# Redesigning a nanobody against a bacterial CGGC domain protein

The target, a bacterial CGGC domain protein: MSKLVVVIQCDIVTKRCSGYACMNTFVNRKDTFADYPPDTRFLMMTCGCCCGAGLSAKLENLAKKLKKYGDAKENVTIHFASCIVSDSYHRPPCPFRNYMAQIIERKGYPLVHGTYISRMTEEKRKQGTYHAL

The starting nanobody: QVQLQESGGGLVQPGGSLTLSCAASGYTEYIDMYGWFRQAPGKENEGVAAIVVDTGRTTYADSVKGRFTISRDNAKDTVYLRMNSLKPEDTAIYYCASLAYDDDRDYYYYYWGQGTQVTVSS

Predicted starting complex, target first:
Amino acid sequence: MSKLVVVIQCDIVTKRCSGYACMNTFVNRKDTFADYPPDTRFLMMTCGCCCGAGLSAKLENLAKKLKKYGDAKENVTIHFASCIVSDSYHRPPCPFRNYMAQIIERKGYPLVHGTYISRMTEEKRKQGTYHAL
Amino acid sequence: QVQLQESGGGLVQPGGSLTLSCAASGYTEYIDMYGWFRQAPGKENEGVAAIVVDTGRTTYADSVKGRFTISRDNAKDTVYLRMNSLKPEDTAIYYCASLAYDDDRDYYYYYWGQGTQVTVSS
């Protein structure tokens, strides 16, 4: 069975974000997706609300479905979407990202931080100039 | 844009209580979440509590669950953090933040207040 990339998007952001940029970046094998084989599969889901409240249950459901459809957990790589891990002008990354990362690790999945990469945000992070205005 | 102003910090003995307030102004209709975060000296920011505007759903970091309560006044753009059973490890600068949509940049952004000091003396 081919690799599966699972993108976890911030639940709050999905009120307004369609997820298109994450999908388009994956399809074009850009940024954090550059090294995935052409037959890699794609799934988006949400974090399940702040503080990781629903994430464990979502990952348990994923594991059950993988087994049901003859897929292997070892083929899965999880990405935090850039809305969770990237900062930009007036924001830090999600304050619960470390807690959610621990949940993902305990469930046995590798985790990559990010989807698309903003050049401006990366420059500010490298320069140490991120701050609230 | 959005401006946030915290109040209610101070010095308190272990086991004591404080309530922090955060008044939001500006384009508050774009705010989908309010949160409280804290930073102790030499440590990274730690999320404390969050409230989702549309549903009123609240979430808490494990370290404060059962002791802290976040709430929002629906008639005002004000959020509160009621802190009970305070411990010395709760000593930090507490920041109010909001997660708001910026349609010019097509991104969600946090806006931060200036912070309010909470000191739990030992």
């Amino acid at each position: 069975m081919s690799k599966l990339v699972v993108v976890i998007q911030c639940d709050i952001v999905t009120k307004r974000c369609s997820g298109y940029a994450c999908m388009n970046t994956f399809v074009n094998r850009k940024d954090t997706f550059a090294d995935y084989p052409p037959d890699t599969r794609f799934l988006m889901m949400t974090c399940g609300c702040c503080c990781g409240a629903g994430l464990s249950a979502k990952l348990e459901n994923l594991a059950k479905k993988l087994k049901k459809y003859g897929d292997a957990k070892e083929n899965v790589t999880i990405h935090f979407a850039s809305c969770i891990v990237s900062d930009s002008y007036h924001r830090p990354p999600c304050p619960f990202r470390n807690y959610m990362a621990q949940i993902i690790e305990r469930k046995g999945y590798p985790l990559v931080h990010g989807t698309y990469i903003s050049r401006m945000t990366e420059e500010k992070r490298k320069q140490g100039t991120y701050h609230a205005l | 844009q959005v401006q946030l102003q915290e109040s209610g910090g101070g010095l308190v003995q272990p086991g004591g209580s404080l309530t922090l307030s955060c008044a939001a102004s500006g384009y508050t209709e774009y705010i989908d979440m309010y949160g409280w975060f804290r930073q102790a000296p030499g440590k990274e920011n730690e999320g404390v509590a969050a409230i989702v505007v549309d549903t009123g759903r609240t979430t808490y970091a494990d370290s404060v669950k059962g002791r802290f309560t976040i709430s929002r006044d629906n008639a005002k753009d004000t959020v509160y953090l009621r802190m009970n059973s305070l411990k010395p490890e709760d000593t930090a600068i507490y920041y109010c933040a909001s997660l708001a949509y910026d349609d010019d940049r097509d991104y969600y952004y946090y806006y931060w207040g200036q912070g309010t000091q909470v000191t739990v003396s030992s």

The site combines a helical patch (I12, V13, K15, R16), a cysteine-rich loop (G48 to C51) and a loop running from Y89 to F96. At the start, the binder's D32 and D54 form salt bridges with target R16 and K15, while its CDR2 covers C49 and C50. Tyrosines in CDR3 reach both the helical patch and the stretch from H90 to P95.

All structures here are computed, so every effect on binding is a prediction rather than a measurement. Numbering is sequential along each chain, not an antibody scheme. Changes are always to the binder, and each mutant is compared with the parent sequence, the best design up to that point.

## T59D/Y107R/Y110F

Is this mutant a stronger binder? Yes, it is predicted to be stronger, and it becomes the parent sequence.

In CDR2, T59 only packs against target C49 and A53, whereas D59 also hydrogen-bonds to the backbone of C51, G52 and A53. A carboxylate is a natural partner for a loop's exposed amides. In CDR3, position 107 goes from no steady contact to a salt bridge with target D87, and F110 keeps P95 but gives up P92. The pose also shifts, so no single change can take the credit.

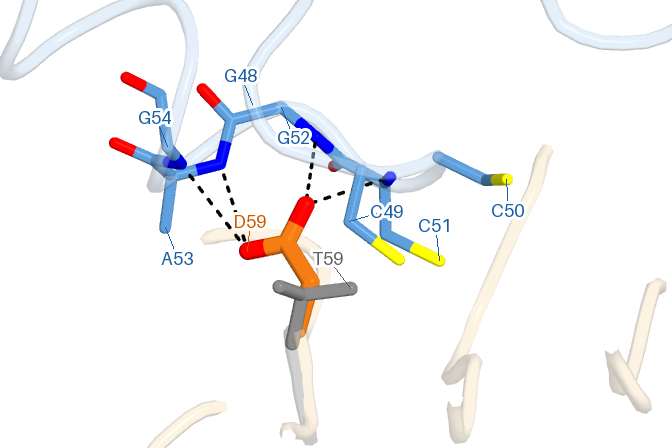
T59D beside target G48 to G54, with the old binder laid onto the new pose, the old side chain gray, the new one orange and the target's residues blue. Each close-up shows one of several predicted models, with close polar atoms joined by dashes; the text follows the consensus of the predictions, so the two can differ.

## D32N/Y101W/F110Y

How do these changes affect the favourability of binding? It goes down in the model.

Removing the charge at CDR1 position 32 trades salt bridges with target K15 and R16 for packing on I12. W101 rests against R16 as the tyrosine did, and Y110 adds a contact with R91. The lost charge pairing is the likeliest cost.

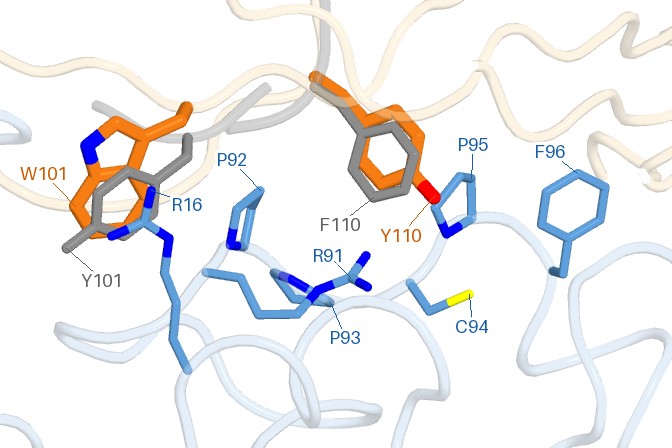
F110Y and Y101W with target R16 and R91 to F96.

## R57G/D59T

Does this mutant enhance binding? No, predicted binding falls sharply, and no reliable pose emerges.

In the parent sequence, R57 pairs with target D11 while D59 grips the backbone of the cysteine-rich loop. Glycine has no side chain to offer and threonine lacks the carboxylate, so CDR2 probably loses both holds at once.

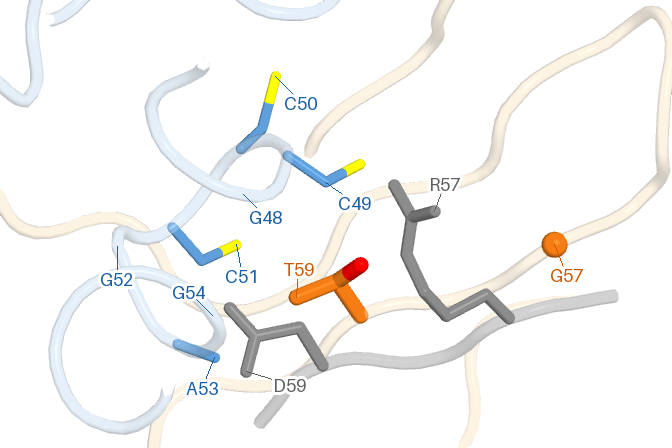
D59T and R57G with target G48 to G54.

## R57M/Y108V/F110V

Is this combination affinity-enhancing, affinity-reducing or neutral? The prediction is strongly affinity-reducing, with the binder's placement left uncertain.

Methionine cannot form the salt bridge to target D11. Valine is much shorter than either Y108, which covers target I12 and V13 and hydrogen-bonds to R16, or F110, which lies on P95. Any of these losses could matter.

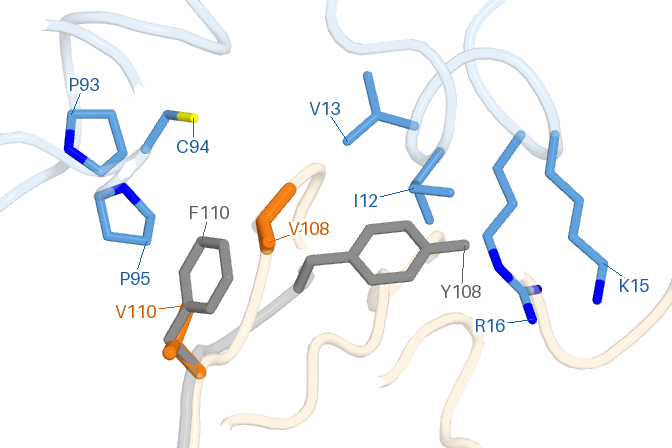
Y108V and F110V, laid onto the earlier design's pose, with target I12, V13, K15, R16 and P93 to P95.

## D32E/D59A

Is binding better after these changes, or not? It is predicted to be far worse.

E32 preserves the salt bridges with target K15 and R16. A59, however, touches only C49, and the hydrogen bonds to the loop backbone are gone. That points to position 59 as the probable cause.

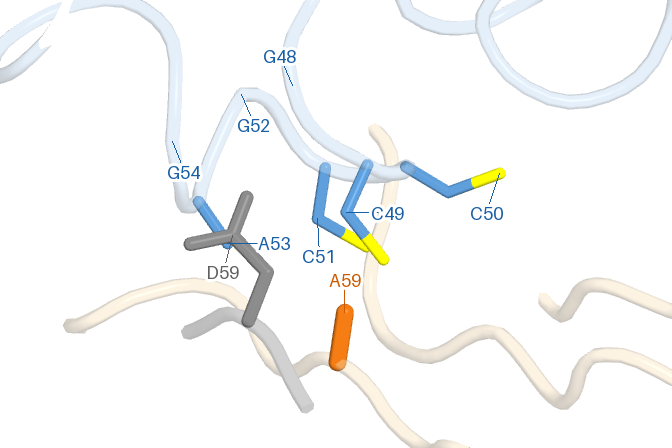
D59A with target G48 to G54.

## Y101E/R107K

Does this pair make a stronger binder? No, the model rates it much weaker and cannot settle on a pose.

Y101 packs against target R16, and R107 pairs with D87. Glutamate and lysine carry suitable charges for those partners, so charge alone seems insufficient. The flat ring or the guanidinium group may be what is missed.

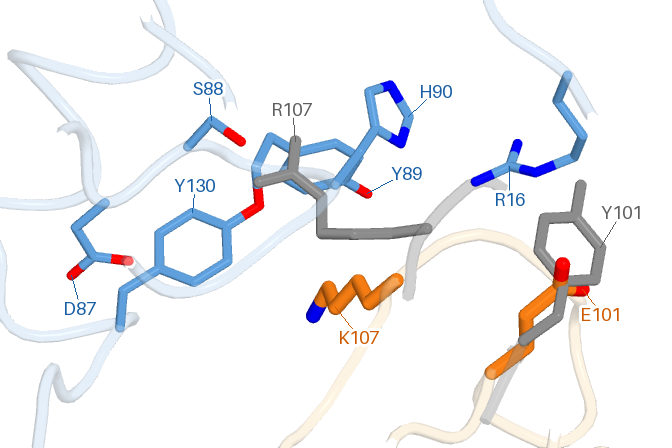
R107K and Y101E with target R16, D87 to H90 and Y130.

## V52A/D59H

What happens to the favourability of binding here? The computed favourability drops steeply.

Shortening V52 removes its packing on target I12. H59 touches C49 but makes none of the aspartate's backbone hydrogen bonds, perhaps because its ring fits the loop poorly. The salt bridge from binder R57 to target D11 also disappears.

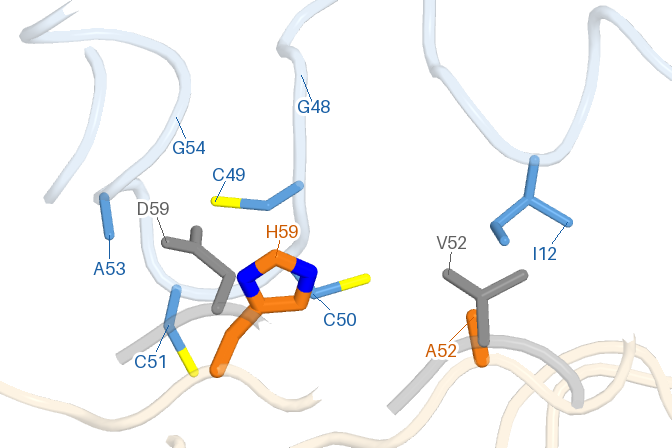
D59H and V52A with target I12, G48 to C51, A53 and G54.

## D59N/L99I

Do these changes enhance binding? Yes, they are predicted to, and this mutant becomes the parent sequence.

N59 stays against target C51 but hydrogen-bonds to the backbone of G48 instead, so a negative charge appears dispensable here. In CDR3, I99 packs on I12 as leucine did. Elsewhere, binder D106 gains a backbone hydrogen bond to target H90 and framework E46 meets Y99, while R107 loses D87. With gains and losses both, the contacts do not single out a cause.

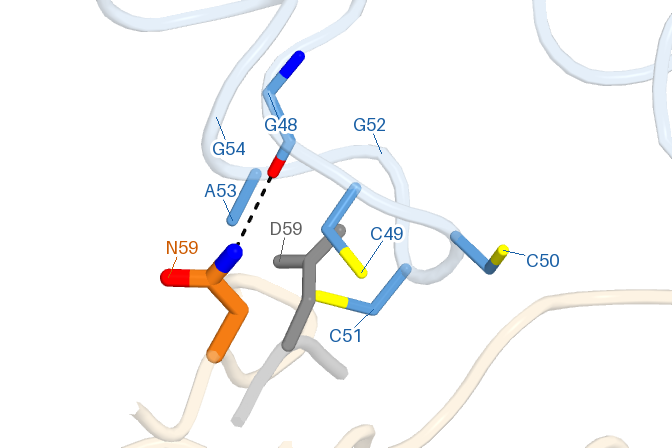
D59N with target G48 to G54.

## D32E/A50F

Is this pair affinity-enhancing, affinity-reducing or neutral? It is affinity-enhancing in the model, and is carried forward as the parent sequence.

In CDR2, A50 only grazes target C49 and C50, but F50 spreads across C50, C51 and F96, plausibly filling a nonpolar gap. E32 keeps the salt bridges to K15 and R16 while leaving I12. Framework E44 and N45 pick up target Y99 and the P95 backbone, although R57 loses D11 and N59 loses its bond to G48. The new ring is the likeliest contributor, but it is not tested alone.

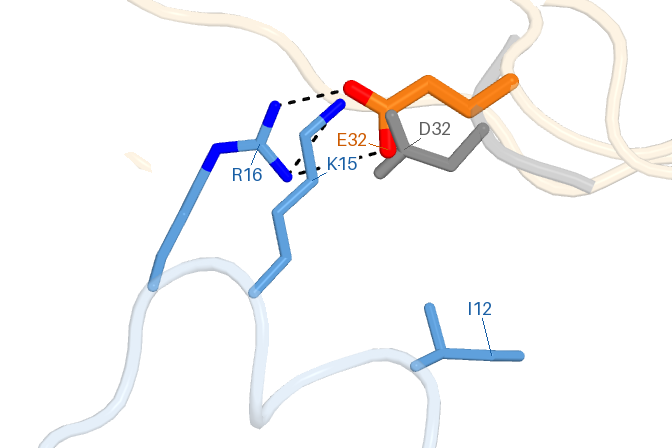
D32E with target I12, K15 and R16.

## D106S/Y108K

Does binding come out better with this mutant? No, it is expected to be much worse, and no dependable complex is found.

Both parent residues hydrogen-bond to target H90 through their backbones, and Y108 also packs on I12, V13 and R91 and bonds to R16. Lysine replaces that ring with a positive charge near the target's arginines, which is probably unwelcome.

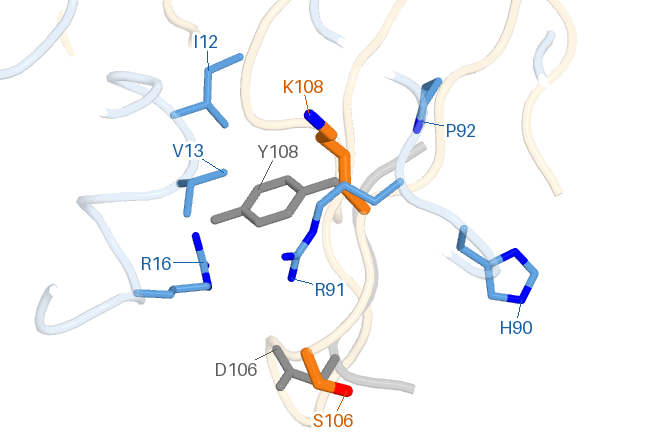
Y108K and D106S with target I12, V13, R16 and H90 to P92.

## Y101Q/Y109V

Is this mutant the stronger binder? No, it is predicted to be far weaker, with no clear docking position.

Glutamine removes the ring that lies against target R16. Y109 has no steady target contact in the parent sequence, so any cost there may be indirect, through the shape of CDR3.

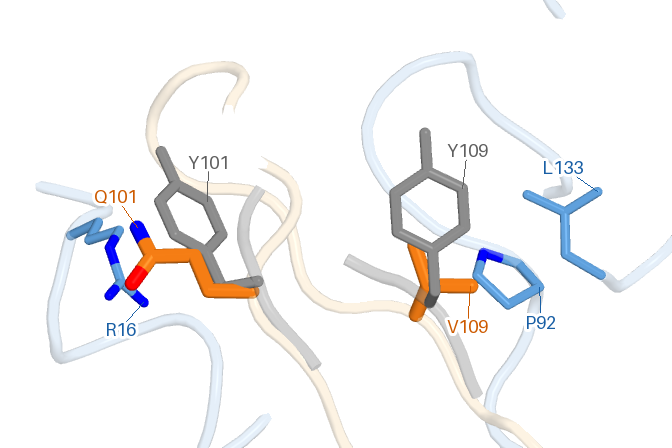
Y109V and Y101Q, laid onto the earlier design's pose, with target R16, P92 and L133.

## Y101I/D106S

How does the favourability of binding respond? It falls a long way in the model, and the pose becomes uncertain.

Isoleucine is hydrophobic but offers target R16 no flat face. Serine could in principle keep the backbone bond to H90, though it may not hold the loop as aspartate does. The two effects cannot be separated.

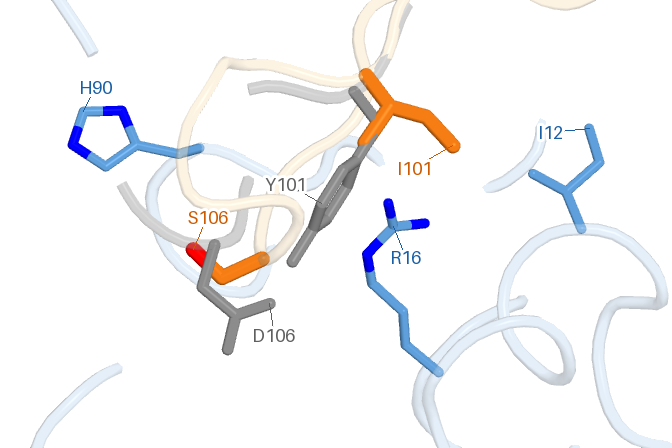
D106S and Y101I with target I12, R16 and H90.

## I99F/Y108N

Does this combination enhance binding? No, predicted binding is greatly reduced, without a trustworthy pose.

I99 and Y108 both pack on target I12. Phenylalanine may crowd that spot, while asparagine is probably too small to bridge the helical patch and R91.

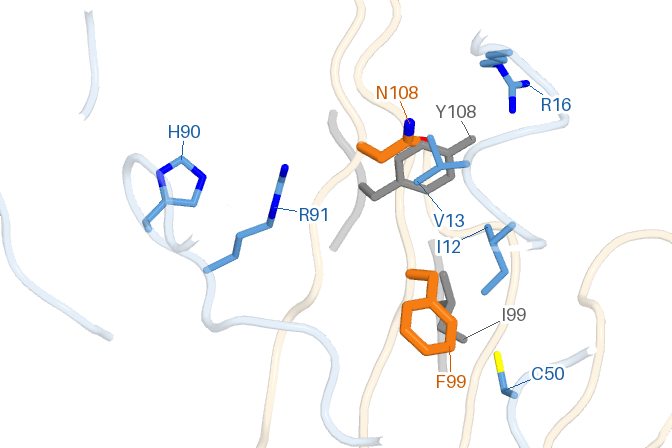
Y108N and I99F with target I12, V13, R16, C50, H90 and R91.

## Y108F/Y109V

Are these changes affinity-enhancing, affinity-reducing or neutral? They are computed to be strongly affinity-reducing, and the binder finds no convincing placement.

F108 retains the ring but lacks the hydroxyl available to bond with target R16. That may matter, yet Y109V also appears in an earlier weakened mutant and could be responsible instead.

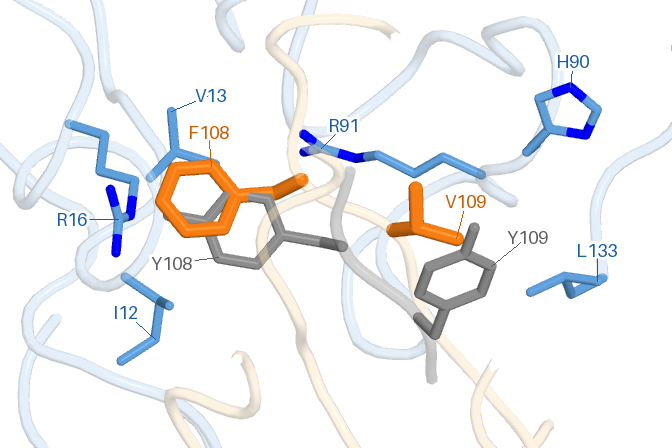
Y108F and Y109V with target I12, V13, R16, H90, R91 and L133.

## Y109F/F110R

Is binding improved, or not? It is predicted to be far worse, and the model leaves the complex unresolved.

F110 lies across target R91, P92 and P95. Prolines pack well against aromatic rings, whereas arginine brings like charge next to R91. This seems a bigger disruption than removing the hydroxyl from Y109, which has no steady contact to lose.

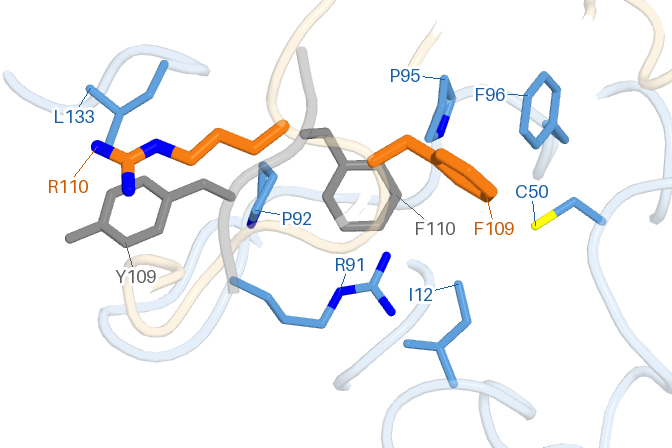
F110R and Y109F, laid onto the earlier design's pose, with target I12, C50, R91, P92, P95, F96 and L133.

## F50W/F110L

Do these changes give a stronger binder? No, the prediction is a much weaker one.

W50 keeps target C50, C51 and F96 and adds C49. L110 holds P95 and gains a backbone bond with R91, but leaves P92. Binder D106 loses target H90 and R107 loses its bond to Y89, although Y108 gains one there. A larger ring at 50 or a missing ring at 110 may be displacing CDR3.

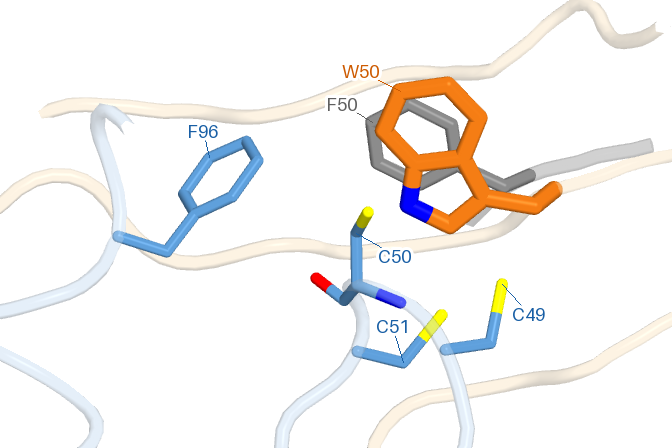
F50W with target C49 to C51 and F96.

## The resulting design

The best design overall carries D32E/A50F/T59N/L99I/Y107R/Y110F. Its predicted binding is far better than that of the start, and its interface is modelled with confidence.

Its sequence: QVQLQESGGGLVQPGGSLTLSCAASGYTEYIEMYGWFRQAPGKENEGVAFIVVDTGRTNYADSVKGRFTISRDNAKDTVYLRMNSLKPEDTAIYYCASIAYDDDRDRYYFYWGQGTQVTVSS

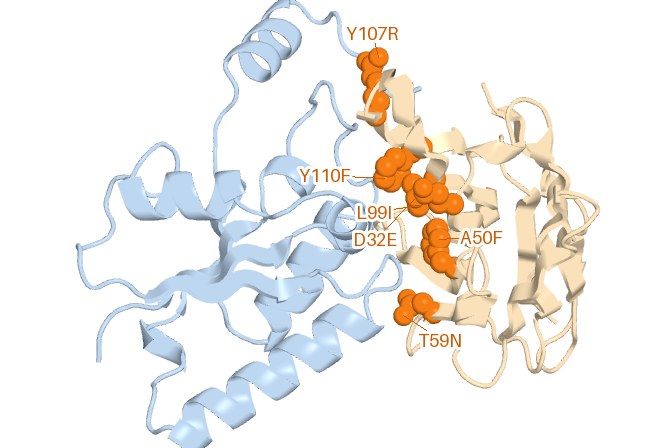
The final complex, with the target pale blue, the binder pale orange and the side chains that differ from the start as orange spheres.

## What this target wants

Every mutant combines changes, so these preferences are inferences. At the helical patch, the predictions favor acidic binder residues at 32 and 54 facing target K15 and R16, an aliphatic side chain at 99 against I12, and tyrosines at 101 and 108. At the cysteine-rich loop, they favor asparagine or aspartate at 59, with phenylalanine at 50 reaching across to F96.

Along target Y89 to P95, they favor keeping binder D106 and R107 and placing phenylalanine at 110 over the prolines. Framework positions 37 and 44 to 46 extend the interface over target P95 to Y99.

The predictions argue against neutralizing position 32, putting alanine or histidine at 59, or enlarging F50 to tryptophan. Above all, they discourage replacing the CDR3 rings at 101 and 108 to 110 with aliphatic, polar or charged side chains, even where a ring makes no steady contact.